Mutations in a minibinder designed against the repressor AseR

The target was AseR, a helix-turn-helix transcriptional repressor from Anaerohalosphaera lusitana. The site was a mostly helical surface formed by both ends of the sequence shown, with hydrophobic side chains bordered by charged ones. All structures and binding outcomes described here were computed, and none was measured in an assay.

Target sequence: MLRALGDEGRVRVVLALAEHGELCACQIVELVGLAGSTVSKHLSVLKNAGLVERRKKGRWIHYSFSCGEYGSIVMGYLKHWLDEDEQIVADREKMNEILREDPEIVCRRQKRN

Starting binder, 78 residues: SSLSSSRFRKLSRIVRHASRLIERLRSAGVSPEDAAEALEAFLEQAKRGEFEKKDASSIKSPKAAEIYRENVEEFRRQ

In silico complex, binder last:
């Protein structure tokens, strides 16, 4: 359940989803800079913990933050604890750049390699 | 750069004890609403860094308040 937040990468992912509502898996991979398989495992752990929901939109998989019974309480704490953290600030800036591209373009670029 | 190891370690510790709190409350048959109230109290104390105050007065369920106090004591000792 909340143990899913014991990993730095998973915390970064869930904060990005909470801030932007919904992201495609490719945008999440672009943001965190980890291998796609590693990000897929993080998202699976988060989904099984009830912190994210998975939705296929056309060809591409999207994820959204899920509040559940405890989600908003926990998210409020995470935002408070990490508000000025250097990595989280950098993630926000990088996500603004990523969001300037159509998600399909980001996904196709990653698939070609 | 990455999250600082000190800040991440404290977050990880808080998350472990918050998870343990919820597990104990659910096992004791505490309602979801009362468990959420206790979780909120725990995280509010974590925000302030004031776990030396063993005050569970915001927690209405006596069973939840007892479990909460035990959880805070364990958190302080680790």
């Amino acid at each position: 359940m909340l143990r899913a937040l014991g990993d730095e990468g998973r915390v970064r992912v869930v904060l990005a989803l909470a801030e932007h509502g919904e992201l495609c898996a490719c945008q999440i991979v672009e943001l965190v800079g980890l291998a796609g398989s590693t990000v897929s495992k993080h998202l699976s752990v988060l989904k099984n913990a009830g912190l994210v929901e998975r939705r296929k939109k056309g060809r591409w998989i999207h994820y959204s933050f899920s509040c559940g019974e405890y989600g908003s309480i926990v998210m409020g704490y995470l935002k408070h604890w990490l508000d000025e953290d250097e990595q989280i600030v950098a993630d926000r800036e990088k996500m603004n750049e990523i969001l300037r591209e159509d998600p399909e373009i980001v996904c196709r670029r990653q698939k070609r390699n | 750069s990455s999250l600082s190891s000190s800040r991440f370690r404290k977050l990880s510790r808080i998350v472990r004890h918050a998870s343990r709190l919820i597990e104990r409350l659910r096992s004791a048959g505490v309602s979801p609403e009362d468990a959420a109230e206790a979780l909120e109290a725990f995280l509010e104390q974590a925000k302030r860094g004031e776990f030396e105050k063993k005050d569970a007065s915001s927690i209405k369920s006596p069973k939840a308040a007892e479990i909460y106090r035990e959880n805070v004591e364990e958190f302080r000792r680790q």

The binder met the site with its N-terminal loop and first two helices. Each variant was made from the running best, initially the starting design, and compared with it. Mutated positions always refer to the binder.

The first variant changed A to K at position 36 and E to D at position 44, and predicted affinity increased. In helix 2, the alanine had touched only target Y70, whereas the lysine also reached I73 and formed a salt bridge with E69. Its long stem and charged tip plausibly suited a hydrophobic patch with an acidic edge. Binder D44 newly contacted target Y77, so either mutation could have helped. Both were carried forward.

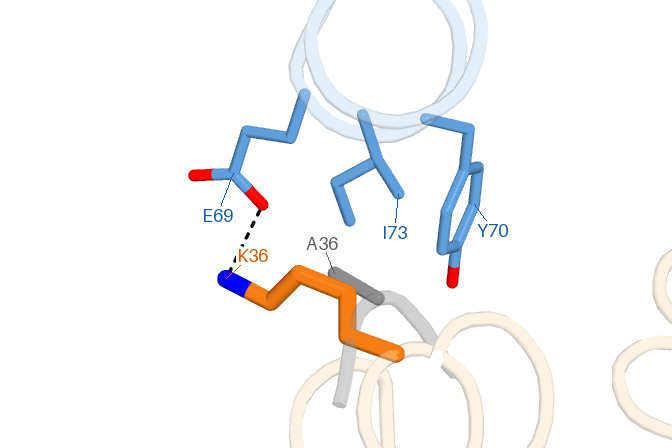
A to K at position 36 beside target E69, Y70 and I73, with the old side chain gray, the new one orange and target residues blue. Only one of the repeated predictions is pictured each time, with dashes for its possible hydrogen bonds; only those that persist from model to model count as bonds in the text.

With R to E at position 26, E to Q at position 37 and K to F at position 47, computed binding went up. Like the lysine before it, binder F47 lay against target Y77 and W81, but an uncharged ring was probably a better partner for these aromatics. Binder E26 grazed target Y70, and position 37 still made no lasting contact. The mutations were not tested separately, and together they gave the new running best.

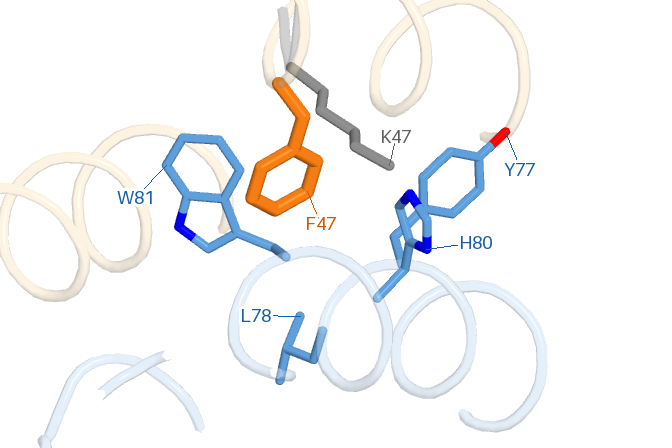
K to F at position 47 with target Y77, L78, H80 and W81.

Changing F to L at position 8, S to N at position 19 and E to L at position 40 sharply decreased predicted affinity. Binder L8, in helix 1, extended its contacts beyond target E8 to V11, R12, L82, D85 and Q87. However, position 40 lost its backbone hydrogen bond to target Y77 and loosened against I73, while position 19 loosened against target R3. These losses may have outweighed the gains, and the variant was dropped.

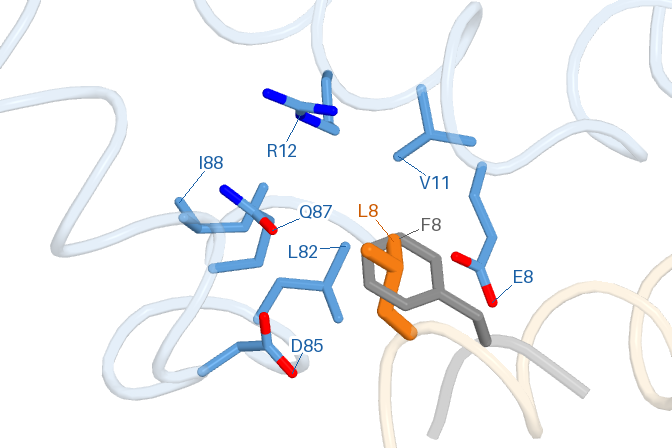
F to L at position 8 with target E8, V11, R12, L82, D85 and Q87.

Predicted affinity increased with F to M at position 8, A to T at position 35 and E to R at position 40. The flexible methionine spread from target E8 onto G6 and D7. Binder T35 stayed on target Y70, and binder R40 kept the I73 contact and the backbone bond to Y77. Elsewhere, binder R7 gained a salt bridge with target D85, and binder E26 a hydrogen bond to target Y70. No single mutation could be credited, and all three entered the running best.

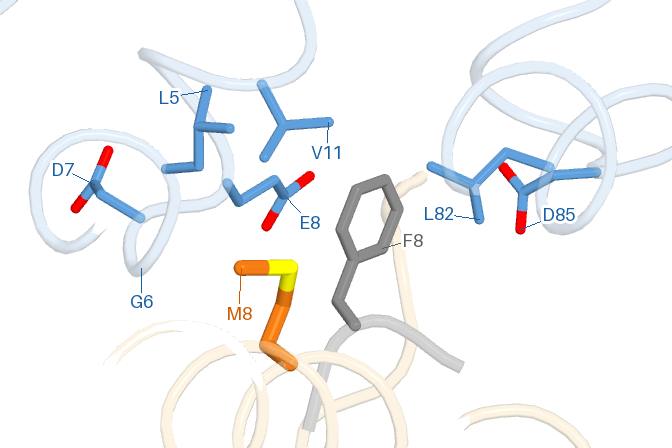
F to M at position 8 with target G6, D7 and E8.

After S to H at position 4 and V to I at position 15, computed binding went down. The larger isoleucine met the same target leucines as the valine, L2 and L5. The histidine, in the N-terminal loop, only brushed target D85 and Q87, and binder S2 and L3 lost their backbone hydrogen bonds to the target. Neither mutation was kept.

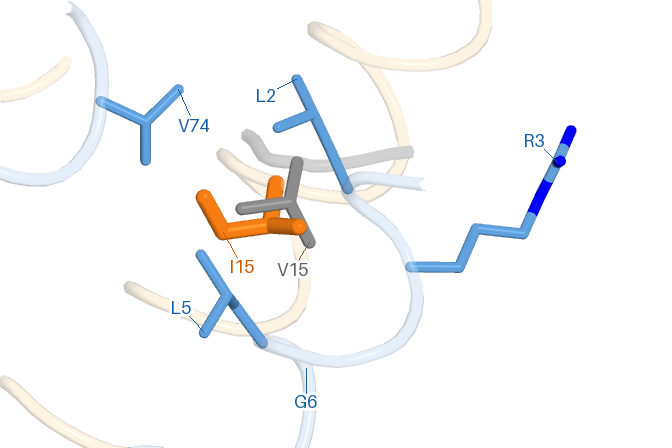
V to I at position 15 with target L2, R3, L5 and G6.

Combining S to H at position 4 and V to I at position 15 with R to E at position 16 left predicted affinity about unchanged. The arginine had sat near the like-charged target R3, and the glutamate formed a salt bridge with it. This apparently offset the cost of the other two mutations, but the running best stood.

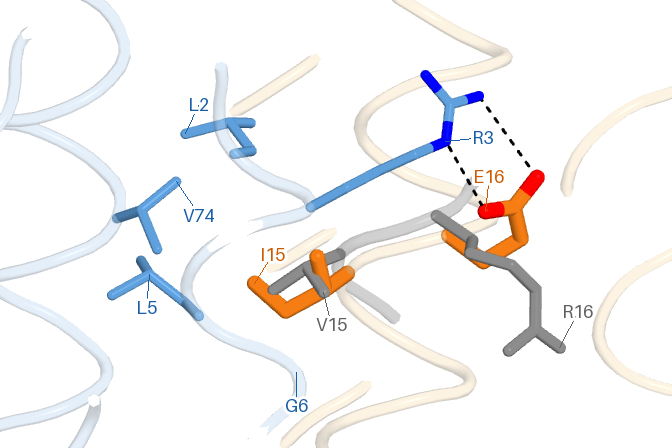
V to I at position 15 and R to E at position 16 near target L2, R3 and L5.

Computed binding went down when S to H at position 4 and V to I at position 15 were joined by P to Q at position 32. The glutamine gave helix 2 a new contact with target Y70, but the binder's loop lost contacts with target E8, D85 and Q87. The variant was set aside.

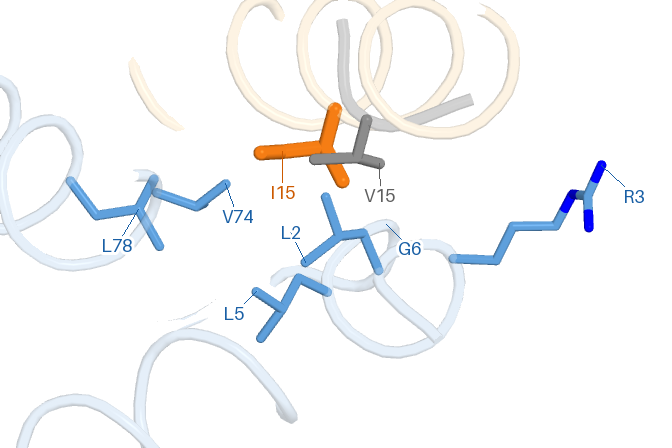
V to I at position 15 with target L2, L5, V74 and L78.

S to H at position 4 with P to Q at position 32 made little difference to predicted affinity and was not adopted. The histidine stayed clear of the target, and the glutamine again reached Y70. Only the absence of binder I15 distinguished this from the preceding variant, suggesting that the extra bulk there had been a liability.

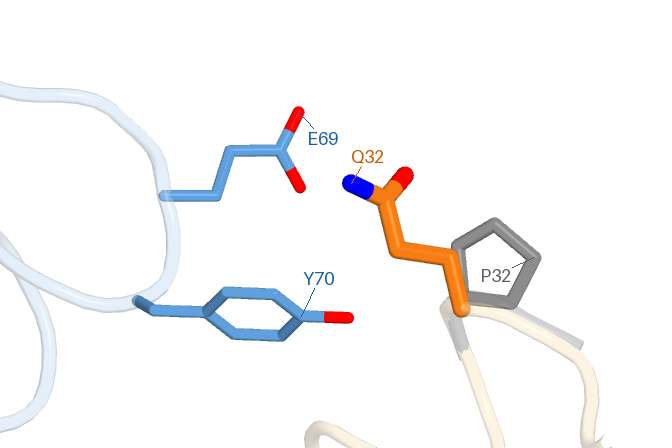
P to Q at position 32 beside target E69 and Y70.

Computed binding also held level with S to A at position 19 and P to Q at position 32, so neither was kept. Alanine rested on target R3 as serine had, implying that the hydroxyl was dispensable. Binder Q32 met target Y70, while binder K36 lost its packing against target E69.

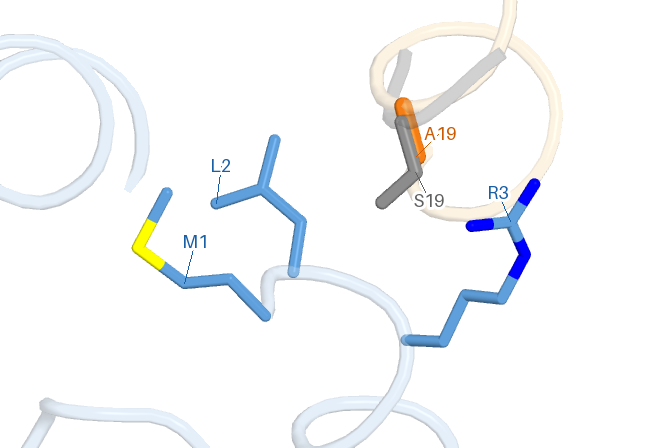
S to A at position 19 with target M1, L2 and R3.

A variant with S to N at position 12 and R to M at position 16 showed no clear change in predicted affinity. The asparagine sat more closely against target G6 than the serine had, and the methionine, like the arginine, only skimmed target R3. The running best was retained.

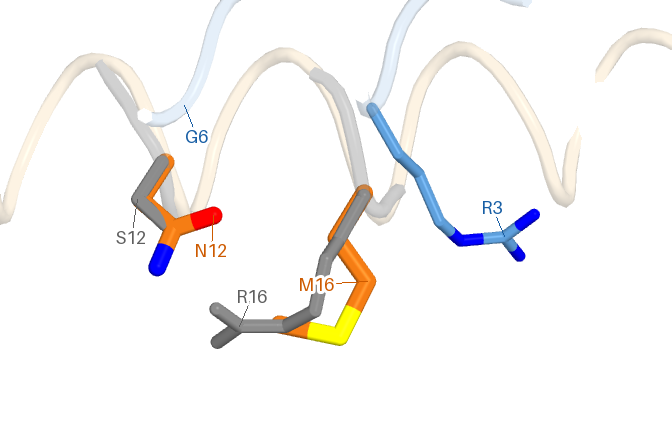
S to N at position 12 and R to M at position 16 near target R3 and G6.

With S to H at position 4, R to K at position 20 and G to D at position 49, computed binding went down steeply, and the variant was discarded. The histidine contacted target Q87, position 20 stayed marginal to target R3, and position 49 remained off the target. These contacts did not explain the result. Glycine permits unusual backbone angles, so replacing it may have strained the loop after helix 2.

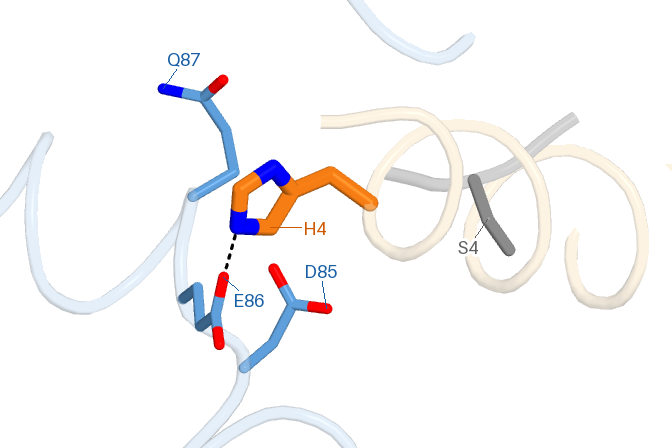
S to H at position 4 with target D85, E86 and Q87.

Predicted affinity decreased on changing V to A at position 15, A to S at position 18 and R to Q at position 40. The alanine made only faint contact with target L2 and L5, where the valine had packed, and probably left the space underfilled. Position 18 remained peripheral to target L2, and the glutamine preserved the arginine's contacts. None was carried forward.

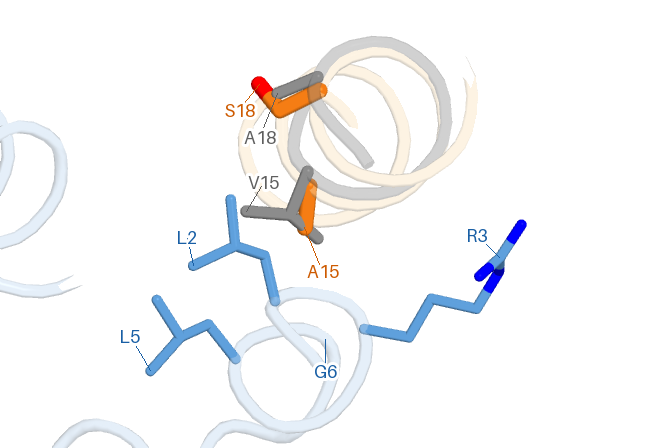
V to A at position 15 and A to S at position 18 near target L2, R3 and L5.

L to H at position 3, L to A at position 11 and T to M at position 35 left computed binding about the same. Position 3 lost its hold on target E8, V11, D85 and I88, and position 11 largely withdrew from target L78 and W81, while position 35 stayed on target Y70. New hydrogen bonds from binder S4 and S5 to target E8 and D85, respectively, may have compensated. The running best did not change.

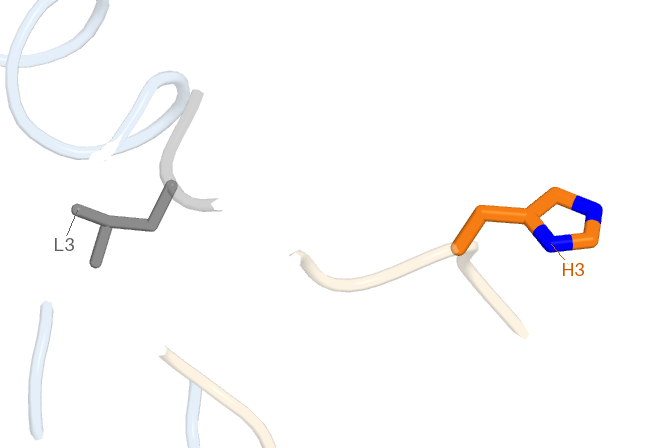
L to H at position 3, with the old binder laid onto the new pose and no target residue near enough to draw.

Predicted affinity was essentially unmoved by R to K at position 20 with P to Q at position 32, and neither was adopted. The lysine remained at the fringe of target R3. The glutamine again met target Y70, but binder E33 came close to the like-charged target E69, possibly cancelling any benefit.

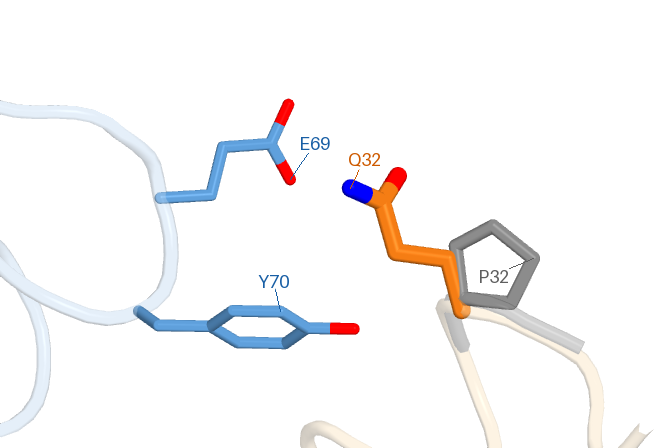
P to Q at position 32 with target E69 and Y70.

A large decrease in predicted affinity followed L to H at position 3, R to V at position 40 and F to V at position 47. The histidine again left the target, and position 40 lost its backbone bond to target Y77. Binder V47 still touched target Y77 and W81, though with a smaller side chain. Since the histidine had been tolerated earlier, the valines, which also favor helices poorly, were the likelier cause. The variant was dropped.

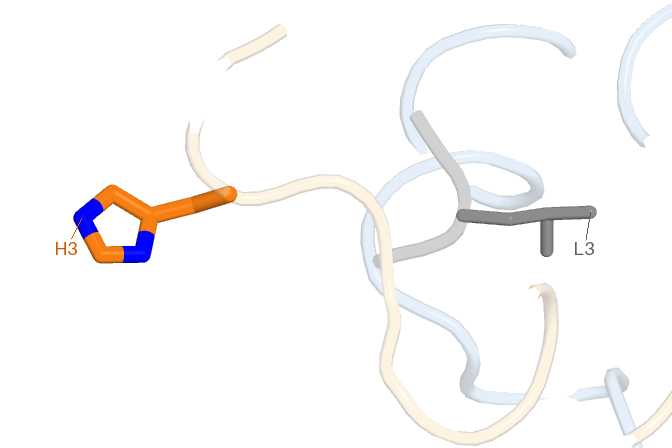
L to H at position 3, shown with the old binder overlaid on the new pose and no target residue within drawing range.

Pairing S to H at position 4 with R to E at position 16 kept computed binding level. The histidine grazed target E8, and the glutamate packed against target R3 and formed the salt bridge. Even without binder I15, that charge pair did not displace the running best.

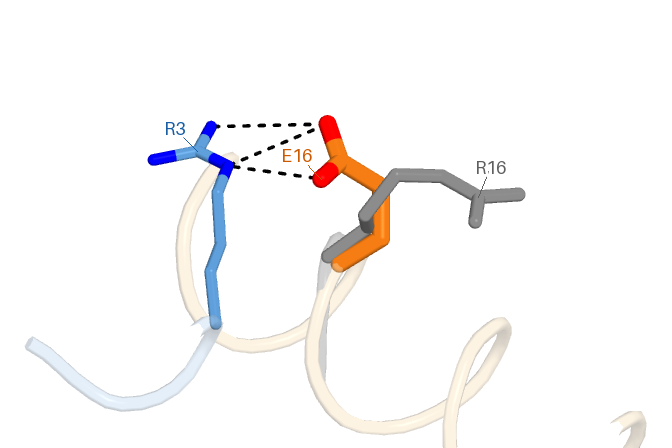
R to E at position 16 beside target R3.

V to I at position 15 with R to E at position 16 gave no appreciable change in predicted affinity and was not kept. The isoleucine retained the contacts with target L2 and L5, and the glutamate again paired with target R3, consistent with a small cost being offset.

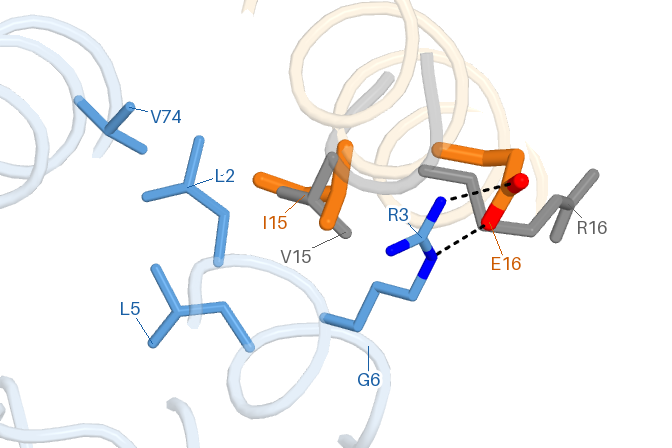
V to I at position 15 and R to E at position 16 with target L2, R3, L5 and G6.

The best design overall was the fourth variant, which differed from the start by M8, E26, T35, K36, Q37, R40, D44 and F47. Its predicted affinity was far higher than the starting design's, and its interface was modelled with confidence.

Final binder: SSLSSSRMRKLSRIVRHASRLIERLESAGVSPEDTKQALRAFLDQAFRGEFEKKDASSIKSPKAAEIYRENVEEFRRQ

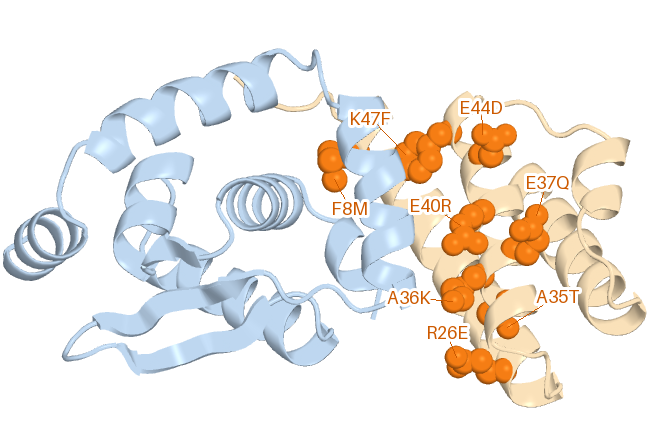
The final complex, with the target pale blue, the binder pale orange and side chains that differ from the start as orange spheres.

Overall, the predictions favored a binder that covered the target's hydrophobic helical surface and paired with the charges around it. On helix 2, this meant an aromatic at position 47 against target Y77 and W81, leucines at 39 and 43 along target Y70, I73, V74 and Y77, and a lysine at 36 reaching target E69. On helix 1, they favored valine at 15 against target L2 and L5, methionine at 8 over target G6 to E8, and polar partners for target D85, R3 and Y70 at positions 7, 23 and 26. The leucines at 3 and 11 contacted the target but proved replaceable in one combination. Most of these preferences were inferred from grouped mutations or from contacts alone.

The predictions argued against alanine at 15, or isoleucine there without glutamate at 16. They also cautioned against replacing R40 with leucine, valine or glutamine, shrinking F47 and replacing G49, although none of these was tested alone. Added contacts at positions 12, 16 and 32 did not raise computed binding above the running best.